# Side chain replacements in a minibinder for a cupredoxin-like protein

The target is an EfeO-type cupredoxin-like domain-containing protein from Euryarchaeota.

Target sequence: MTPDTAAAQAARSVTINIVAVDMAFDTDTITVPAGAEVTINLDNQDDSVPHNVSFYTDSSAARAIFIGDLITGPDKVTQTFTAPAEPGTYFFQCDVHPFMSGAFIVE

Starting binder sequence: SLDEVIKELEEILETIKLDEDRKRVVRKAIEYLKKIKEEGKLSPDFIEELIESYEIFIKKLKKIWKAKQ

Every structure and binding outcome described here is computed, not measured.

## Arginine 22 to serine, isoleucine 64 to leucine

Changing the binder's arginine 22 to serine in helix 2 and isoleucine 64 to leucine in helix 3 is predicted to destabilize the complex. Neither design has a reliable placement on the target, so contacts cannot explain why. The starting sequence remains the baseline, the design from which mutants are made.

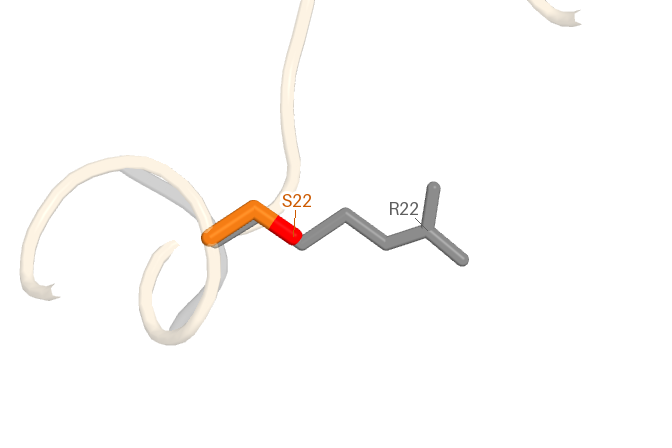
Arginine 22 to serine, with the old binder laid onto the new pose: the old side chain is gray, the new one orange, and target residues, blue when drawn, are too distant to appear. Each close-up shows one of several predicted models, with close polar atoms joined by dashes; the text counts only contacts that most of the models share.

## Arginine 22 to valine

A lone replacement, arginine 22 to valine, is also predicted to destabilize the complex. A long, positive side chain becomes short and nonpolar, but the binder's position is too uncertain to show what is lost. Arg22 stays.

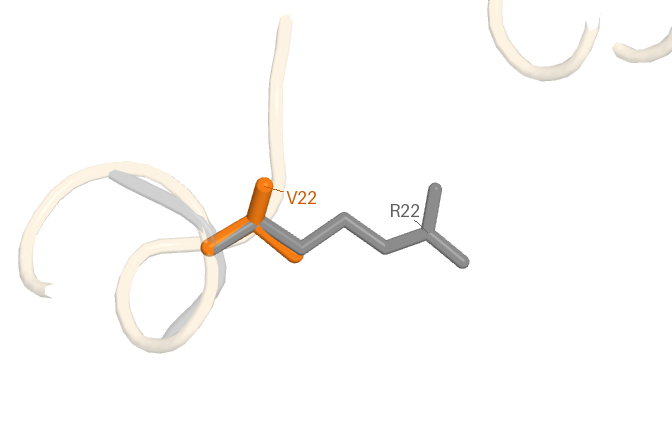
Arginine 22 to valine, with the old binder laid onto the new pose and no target residue nearby.

## Lysine 60 to methionine

In helix 3, lysine 60 to methionine lowers the complex's predicted stability and is dropped. Methionine keeps much of lysine's length without its charge, though neither design docks clearly enough to show whether that matters.

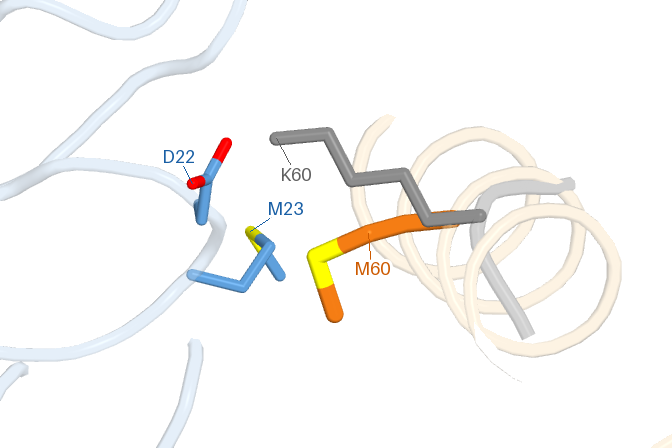
Lysine 60 to methionine near target Asp22 and Met23, with the old binder laid onto the new pose.

## Valine 25 to isoleucine

Valine 25 to isoleucine leaves predicted stability about where it was. The extra carbon on helix 2 does not settle the binder's placement, and the baseline keeps valine.

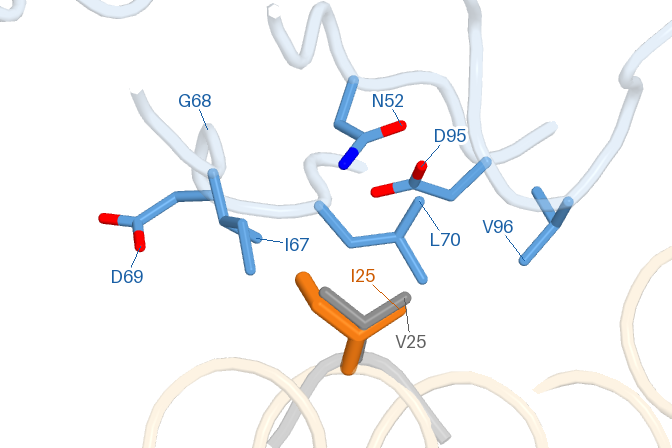
Valine 25 to isoleucine, with target residues including Ile67, Asp69 and Leu70.

## Serine 53 to alanine

Serine 53 to alanine is predicted neither to stabilize nor to destabilize the complex appreciably. With or without this helix 3 hydroxyl, the interface is unresolved. Serine stays.

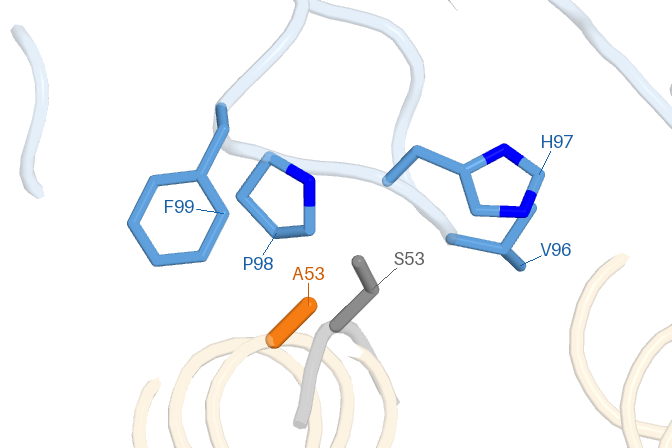
Serine 53 to alanine beside target Val96, His97, Pro98 and Phe99.

## Alanine 29 to isoleucine

The mutant taking alanine 29 to isoleucine is predicted to form a less stable complex. It adds branched, nonpolar bulk to helix 2, yields no dependable contacts to interpret, and is set aside.

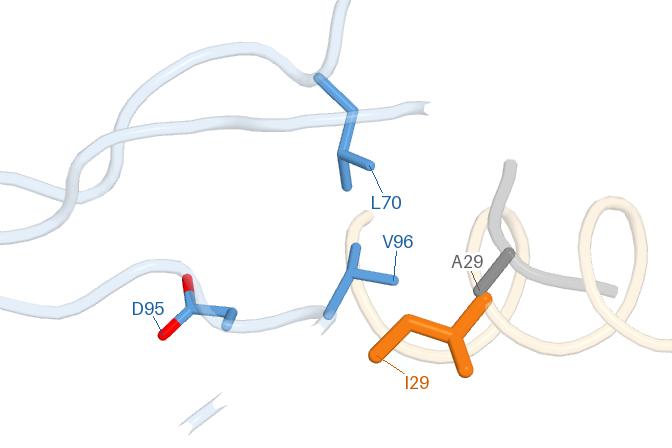
Alanine 29 to isoleucine near target Leu70, Asp95 and Val96.

## Alanine 29 to asparagine

Alanine 29 to asparagine is likewise predicted to destabilize the complex, so alanine remains. Since larger polar and nonpolar residues both lose ground, this position may prefer something small, although there is no trustworthy interface to confirm it.

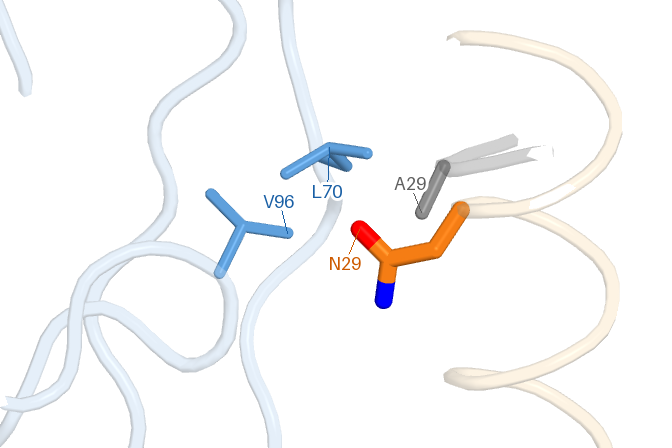
Alanine 29 to asparagine near target Leu70 and Val96.

## Phenylalanine 57 to asparagine

Predicted stability hardly moves on changing phenylalanine 57 to asparagine. Trading an aromatic ring on helix 3 for a small amide leaves the docking ambiguous, and the baseline is unchanged.

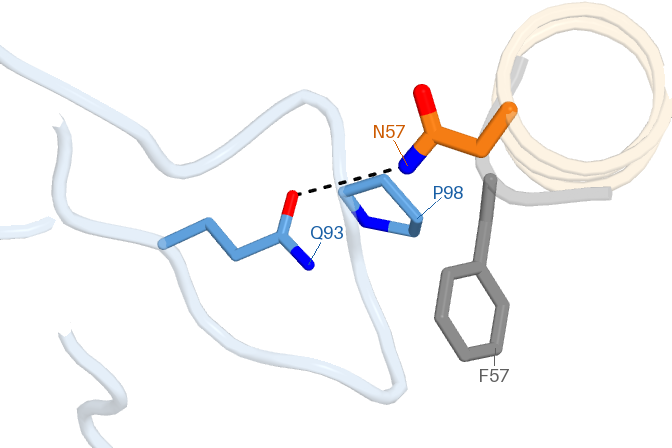
Phenylalanine 57 to asparagine near target Gln93 and Pro98, with the old binder laid onto the new pose.

## Lysine 28 to glutamine

Lysine 28 to glutamine, in helix 2, is predicted to stabilize the complex. The binder now takes a well-defined position, with its Gln28 lying against target Leu70 and hydrogen bonding to that residue's backbone.

A neutral amide may suit this spot because it can satisfy a backbone group without holding a charge beside a greasy side chain. This mutant becomes the baseline.

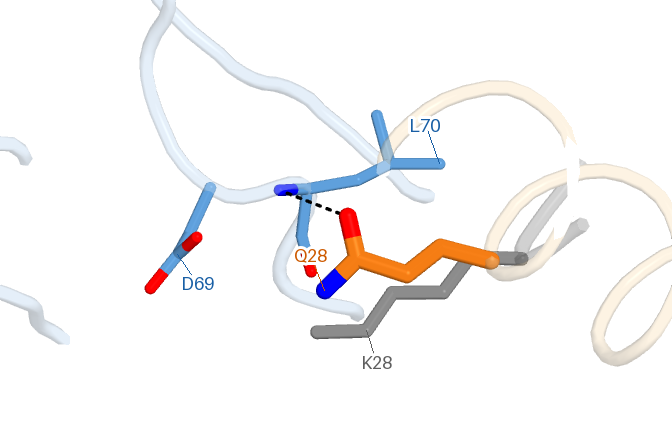
Lysine 28 to glutamine beside target Asp69 and Leu70.

## Arginine 22 to glutamate

Changing arginine 22 to glutamate is predicted to destabilize the complex. In the baseline, binder Arg22 hydrogen bonds to the backbone of target Ala61 and Ala62, in a loop, and rests against target Ile67. With glutamate, the placement becomes unreliable. Arginine can donate hydrogen bonds to backbone carbonyls and a carboxylate cannot, which plausibly explains the loss. Arg22 is kept.

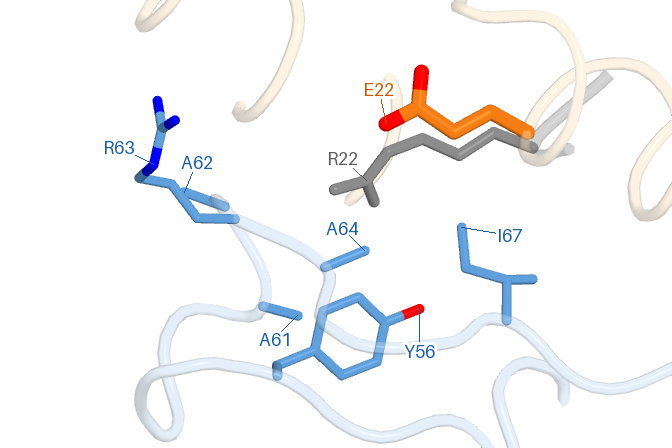
Arginine 22 to glutamate, with target residues including Ala61, Ala62 and Ile67.

## Glutamine 28 to leucine

Glutamine 28 to leucine is predicted to destabilize the complex greatly. The defined interface disappears, including binder Gln28's hydrogen bond and packing with target Leu70. Leucine is similar in size and could still pack, but its side chain cannot hydrogen bond. Together with the lysine result, this suggests the amide itself matters, and the baseline retains it.

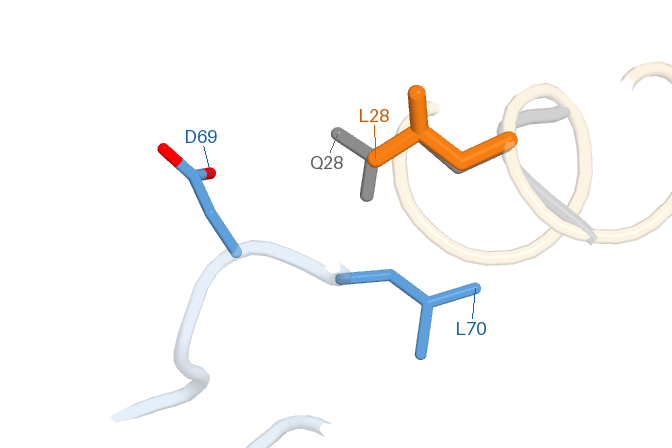
Glutamine 28 to leucine beside target Asp69 and Leu70, with the mutant laid onto the earlier pose.

## Isoleucine 64 to alanine

Near the end of helix 3, isoleucine 64 to alanine is predicted to stabilize the complex and is carried forward. Isoleucine touches target Ala61 and Ala62, whereas alanine meets only Ala62. Reduced contact does not itself explain a gain, but a methyl group may fit more comfortably against this loop.

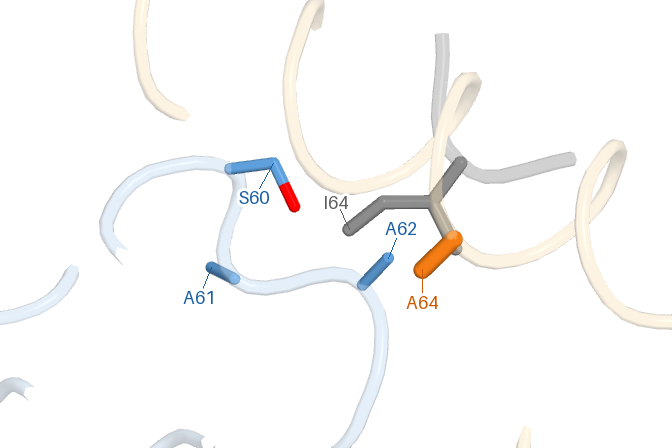
Isoleucine 64 to alanine beside target Ser60, Ala61 and Ala62.

## Lysine 60 to arginine

The complex loses predicted stability on changing lysine 60 to arginine. Binder Lys60 hydrogen bonds to target Gln93 and the backbone of target Ser59, while leaning on target Ala61. Arginine keeps the Gln93 bond but trades the other contacts for packing against target Pro98. Charge alone is apparently not enough, and lysine's slimmer tip may fit the loop better. Lysine stays.

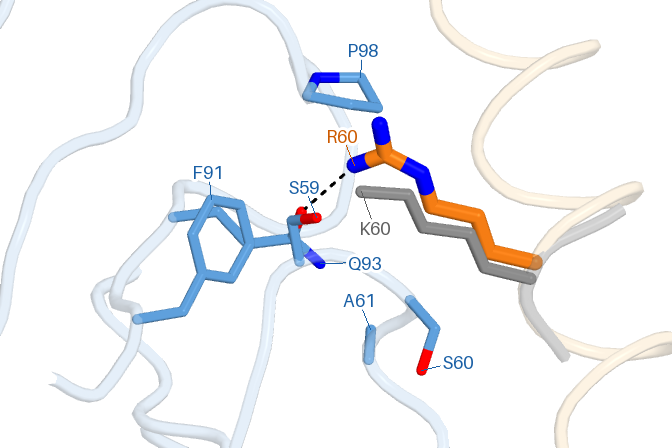
Lysine 60 to arginine, with target residues including Ser59, Ala61, Gln93 and Pro98.

## Arginine 22 to glutamate, again

On the baseline that now carries Ala64, arginine 22 to glutamate is predicted to destabilize the complex severely. Once more, the backbone bonds to target Ala61 and Ala62 and the contact with target Ile67 give way to an uncertain placement. The repeat supports a need for arginine's donor groups, and glutamate is rejected.

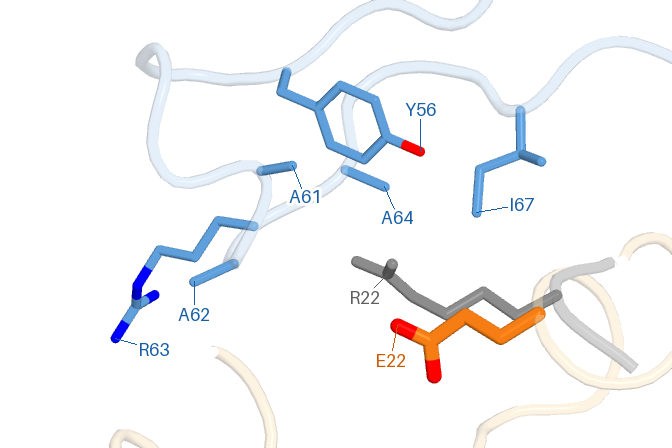
Arginine 22 to glutamate among target Tyr56, Ala61 through Ala64, and Ile67.

## Aspartate 21 to glycine, leucine 50 to glutamine

Together, aspartate 21 to glycine and leucine 50 to glutamine are predicted to stabilize the complex greatly. In helix 2, binder Asp21 sits against target Ile67, which glycine only grazes. In helix 3, binder Leu50 hardly reaches target His97, while glutamine hydrogen bonds to it.

Removing a charge from beside a nonpolar residue could help, as could giving histidine a polar partner. The credit cannot be divided, and both replacements enter the baseline.

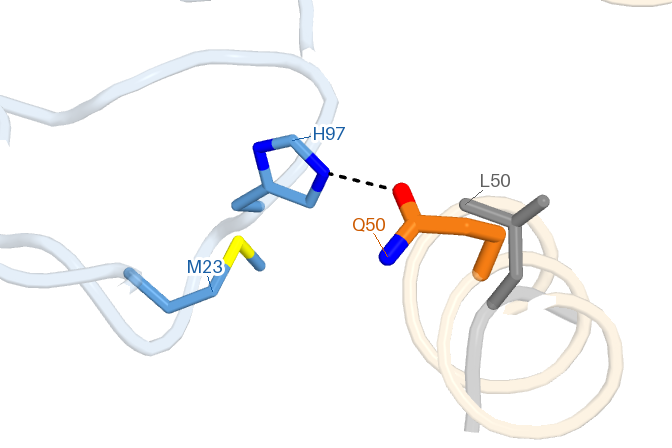
Leucine 50 to glutamine beside target Met23 and His97.

## Phenylalanine 57 to tyrosine

Phenylalanine 57 to tyrosine makes little difference to predicted stability. Either ring lies against target Asp95 and Val96, and the added hydroxyl finds no evident partner there. The baseline keeps phenylalanine.

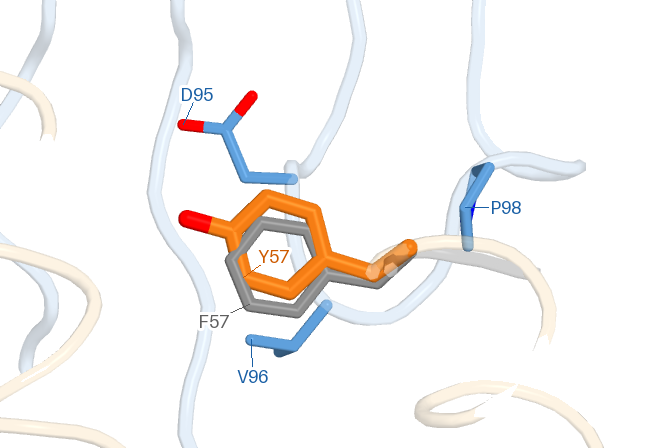
Phenylalanine 57 to tyrosine near target Asp95, Val96 and Pro98.

## Arginine 22 to tyrosine, glutamine 50 to asparagine

Combining arginine 22 to tyrosine with glutamine 50 to asparagine is predicted to destabilize the complex sharply. Binder Tyr22 nestles against target Tyr56, Ala64 and Ile67 and keeps the backbone bond to Ala61, but loses the one to Ala62. Binder Asn50, a carbon shorter than glutamine, merely brushes target His97.

The added packing seems not to repay the lost hydrogen bonds, although either replacement could be mainly responsible. Neither is kept.

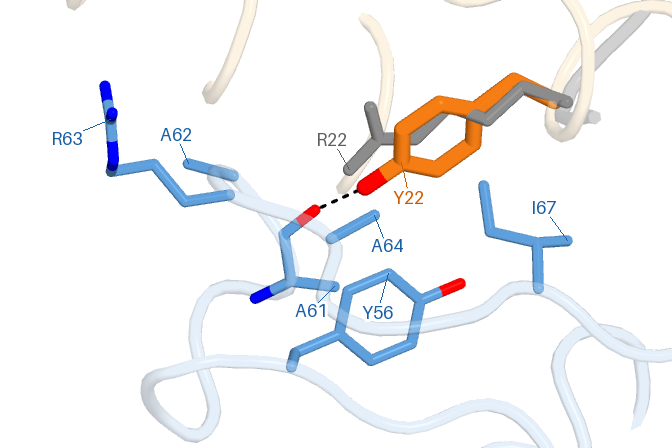
Arginine 22 to tyrosine, with target residues including Tyr56, Ala61, Ala62, Ala64 and Ile67.

## Tyrosine 32 to lysine

In helix 2, tyrosine 32 to lysine is predicted to stabilize the complex. Tyrosine hydrogen bonds to the backbone of target Ser48 and rests on target Pro50. Lysine gives up that bond, keeps the Pro50 contact, and stretches along target Leu70, Ile71 and Thr72, hydrogen bonding to Thr72.

Elsewhere, binder Val25 now meets target Ile67, binder Gln28 hydrogen bonds to target Asp69, and binder Ile36 reaches target Pro50. The flexible lysine may let the whole helix seat more closely. It joins the baseline.

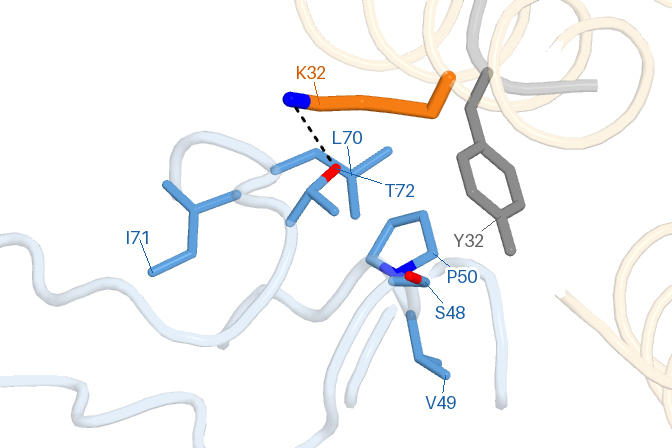
Tyrosine 32 to lysine, with target Ser48 through Pro50 and Leu70 through Thr72.

## Serine 53 to alanine, lysine 63 to glutamate

A large destabilization is predicted when serine 53 to alanine accompanies lysine 63 to glutamate, both in helix 3. Binder Ser53 presses against target His97, while alanine only skims target Val96 and His97. Neither residue at binder position 63 holds a lasting target contact.

The wider interface shifts too. Binder Lys32 loses its packing with target Thr72 and bonds to the target's Leu70 backbone, binder Phe46 exchanges target Met23 for Ser48, and binder Tyr54 takes over from binder Ile36 against target Pro50.

Serine 53 to alanine was roughly neutral alone, but that was before the interface was defined, so the blame cannot be pinned on the charge reversal. Both replacements are discarded.

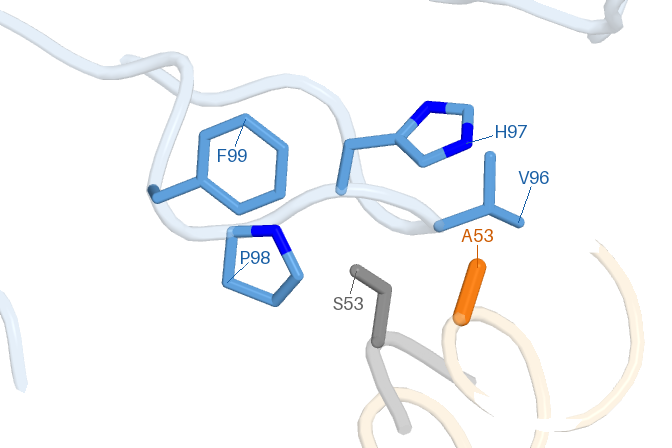
Serine 53 to alanine near target Val96, His97, Pro98 and Phe99.

## The resulting design

The best design carries aspartate 21 to glycine, lysine 28 to glutamine, tyrosine 32 to lysine, leucine 50 to glutamine and isoleucine 64 to alanine. Its interface is confidently modelled, and its complex is predicted to be far more stable than the starting one.

Final binder sequence: SLDEVIKELEEILETIKLDEGRKRVVRQAIEKLKKIKEEGKLSPDFIEEQIESYEIFIKKLKKAWKAKQ

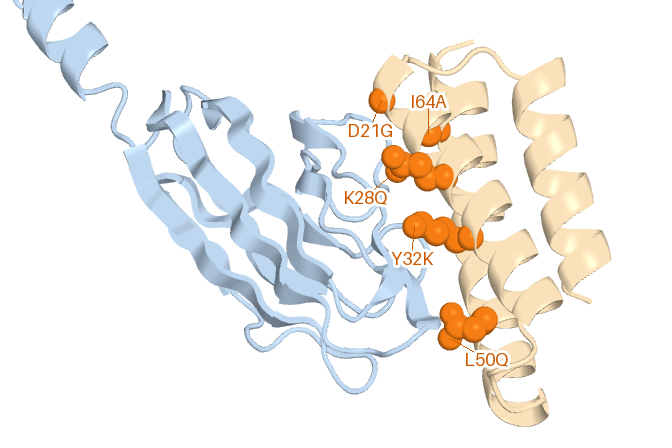
The whole final complex, with the target pale blue, the binder pale orange, and side chains that differ from the start as orange spheres.

## What this target wants from a binder

The predictions favor long polar side chains that both pack and hydrogen bond, often to the target's backbone. On binder helix 2, that means arginine at 22 for target Ala61 and Ala62, glutamine at 28 for target Asp69 and Leu70, and lysine at 32 for target Thr72. Binder Arg24 adds a salt bridge to target Asp69 and a backbone bond to target Ile67, though no mutant tests it.

On helix 3, they favor glutamine at 50 for target His97 and lysine at 60 for target Ser59 and Gln93. Small residues appear to suit binder positions 64 and 21, although Gly21 and Gln50 are supported only as a pair. Binder Val25, Ile36, Phe46, Ser53, Tyr54, Ile56 and Phe57 supply the surrounding packing, with tyrosine serving about equally at 57.

The predictions discourage glutamate, or other departures tried from arginine, at 22, along with leucine or lysine at 28, arginine or methionine at 60 and, less certainly, larger residues at 29. They also disfavor pairing Tyr22 with Asn50, or Ala53 with Glu63, in the binder. Here, a side chain's reach and hydrogen bonding groups seem to matter more than added bulk.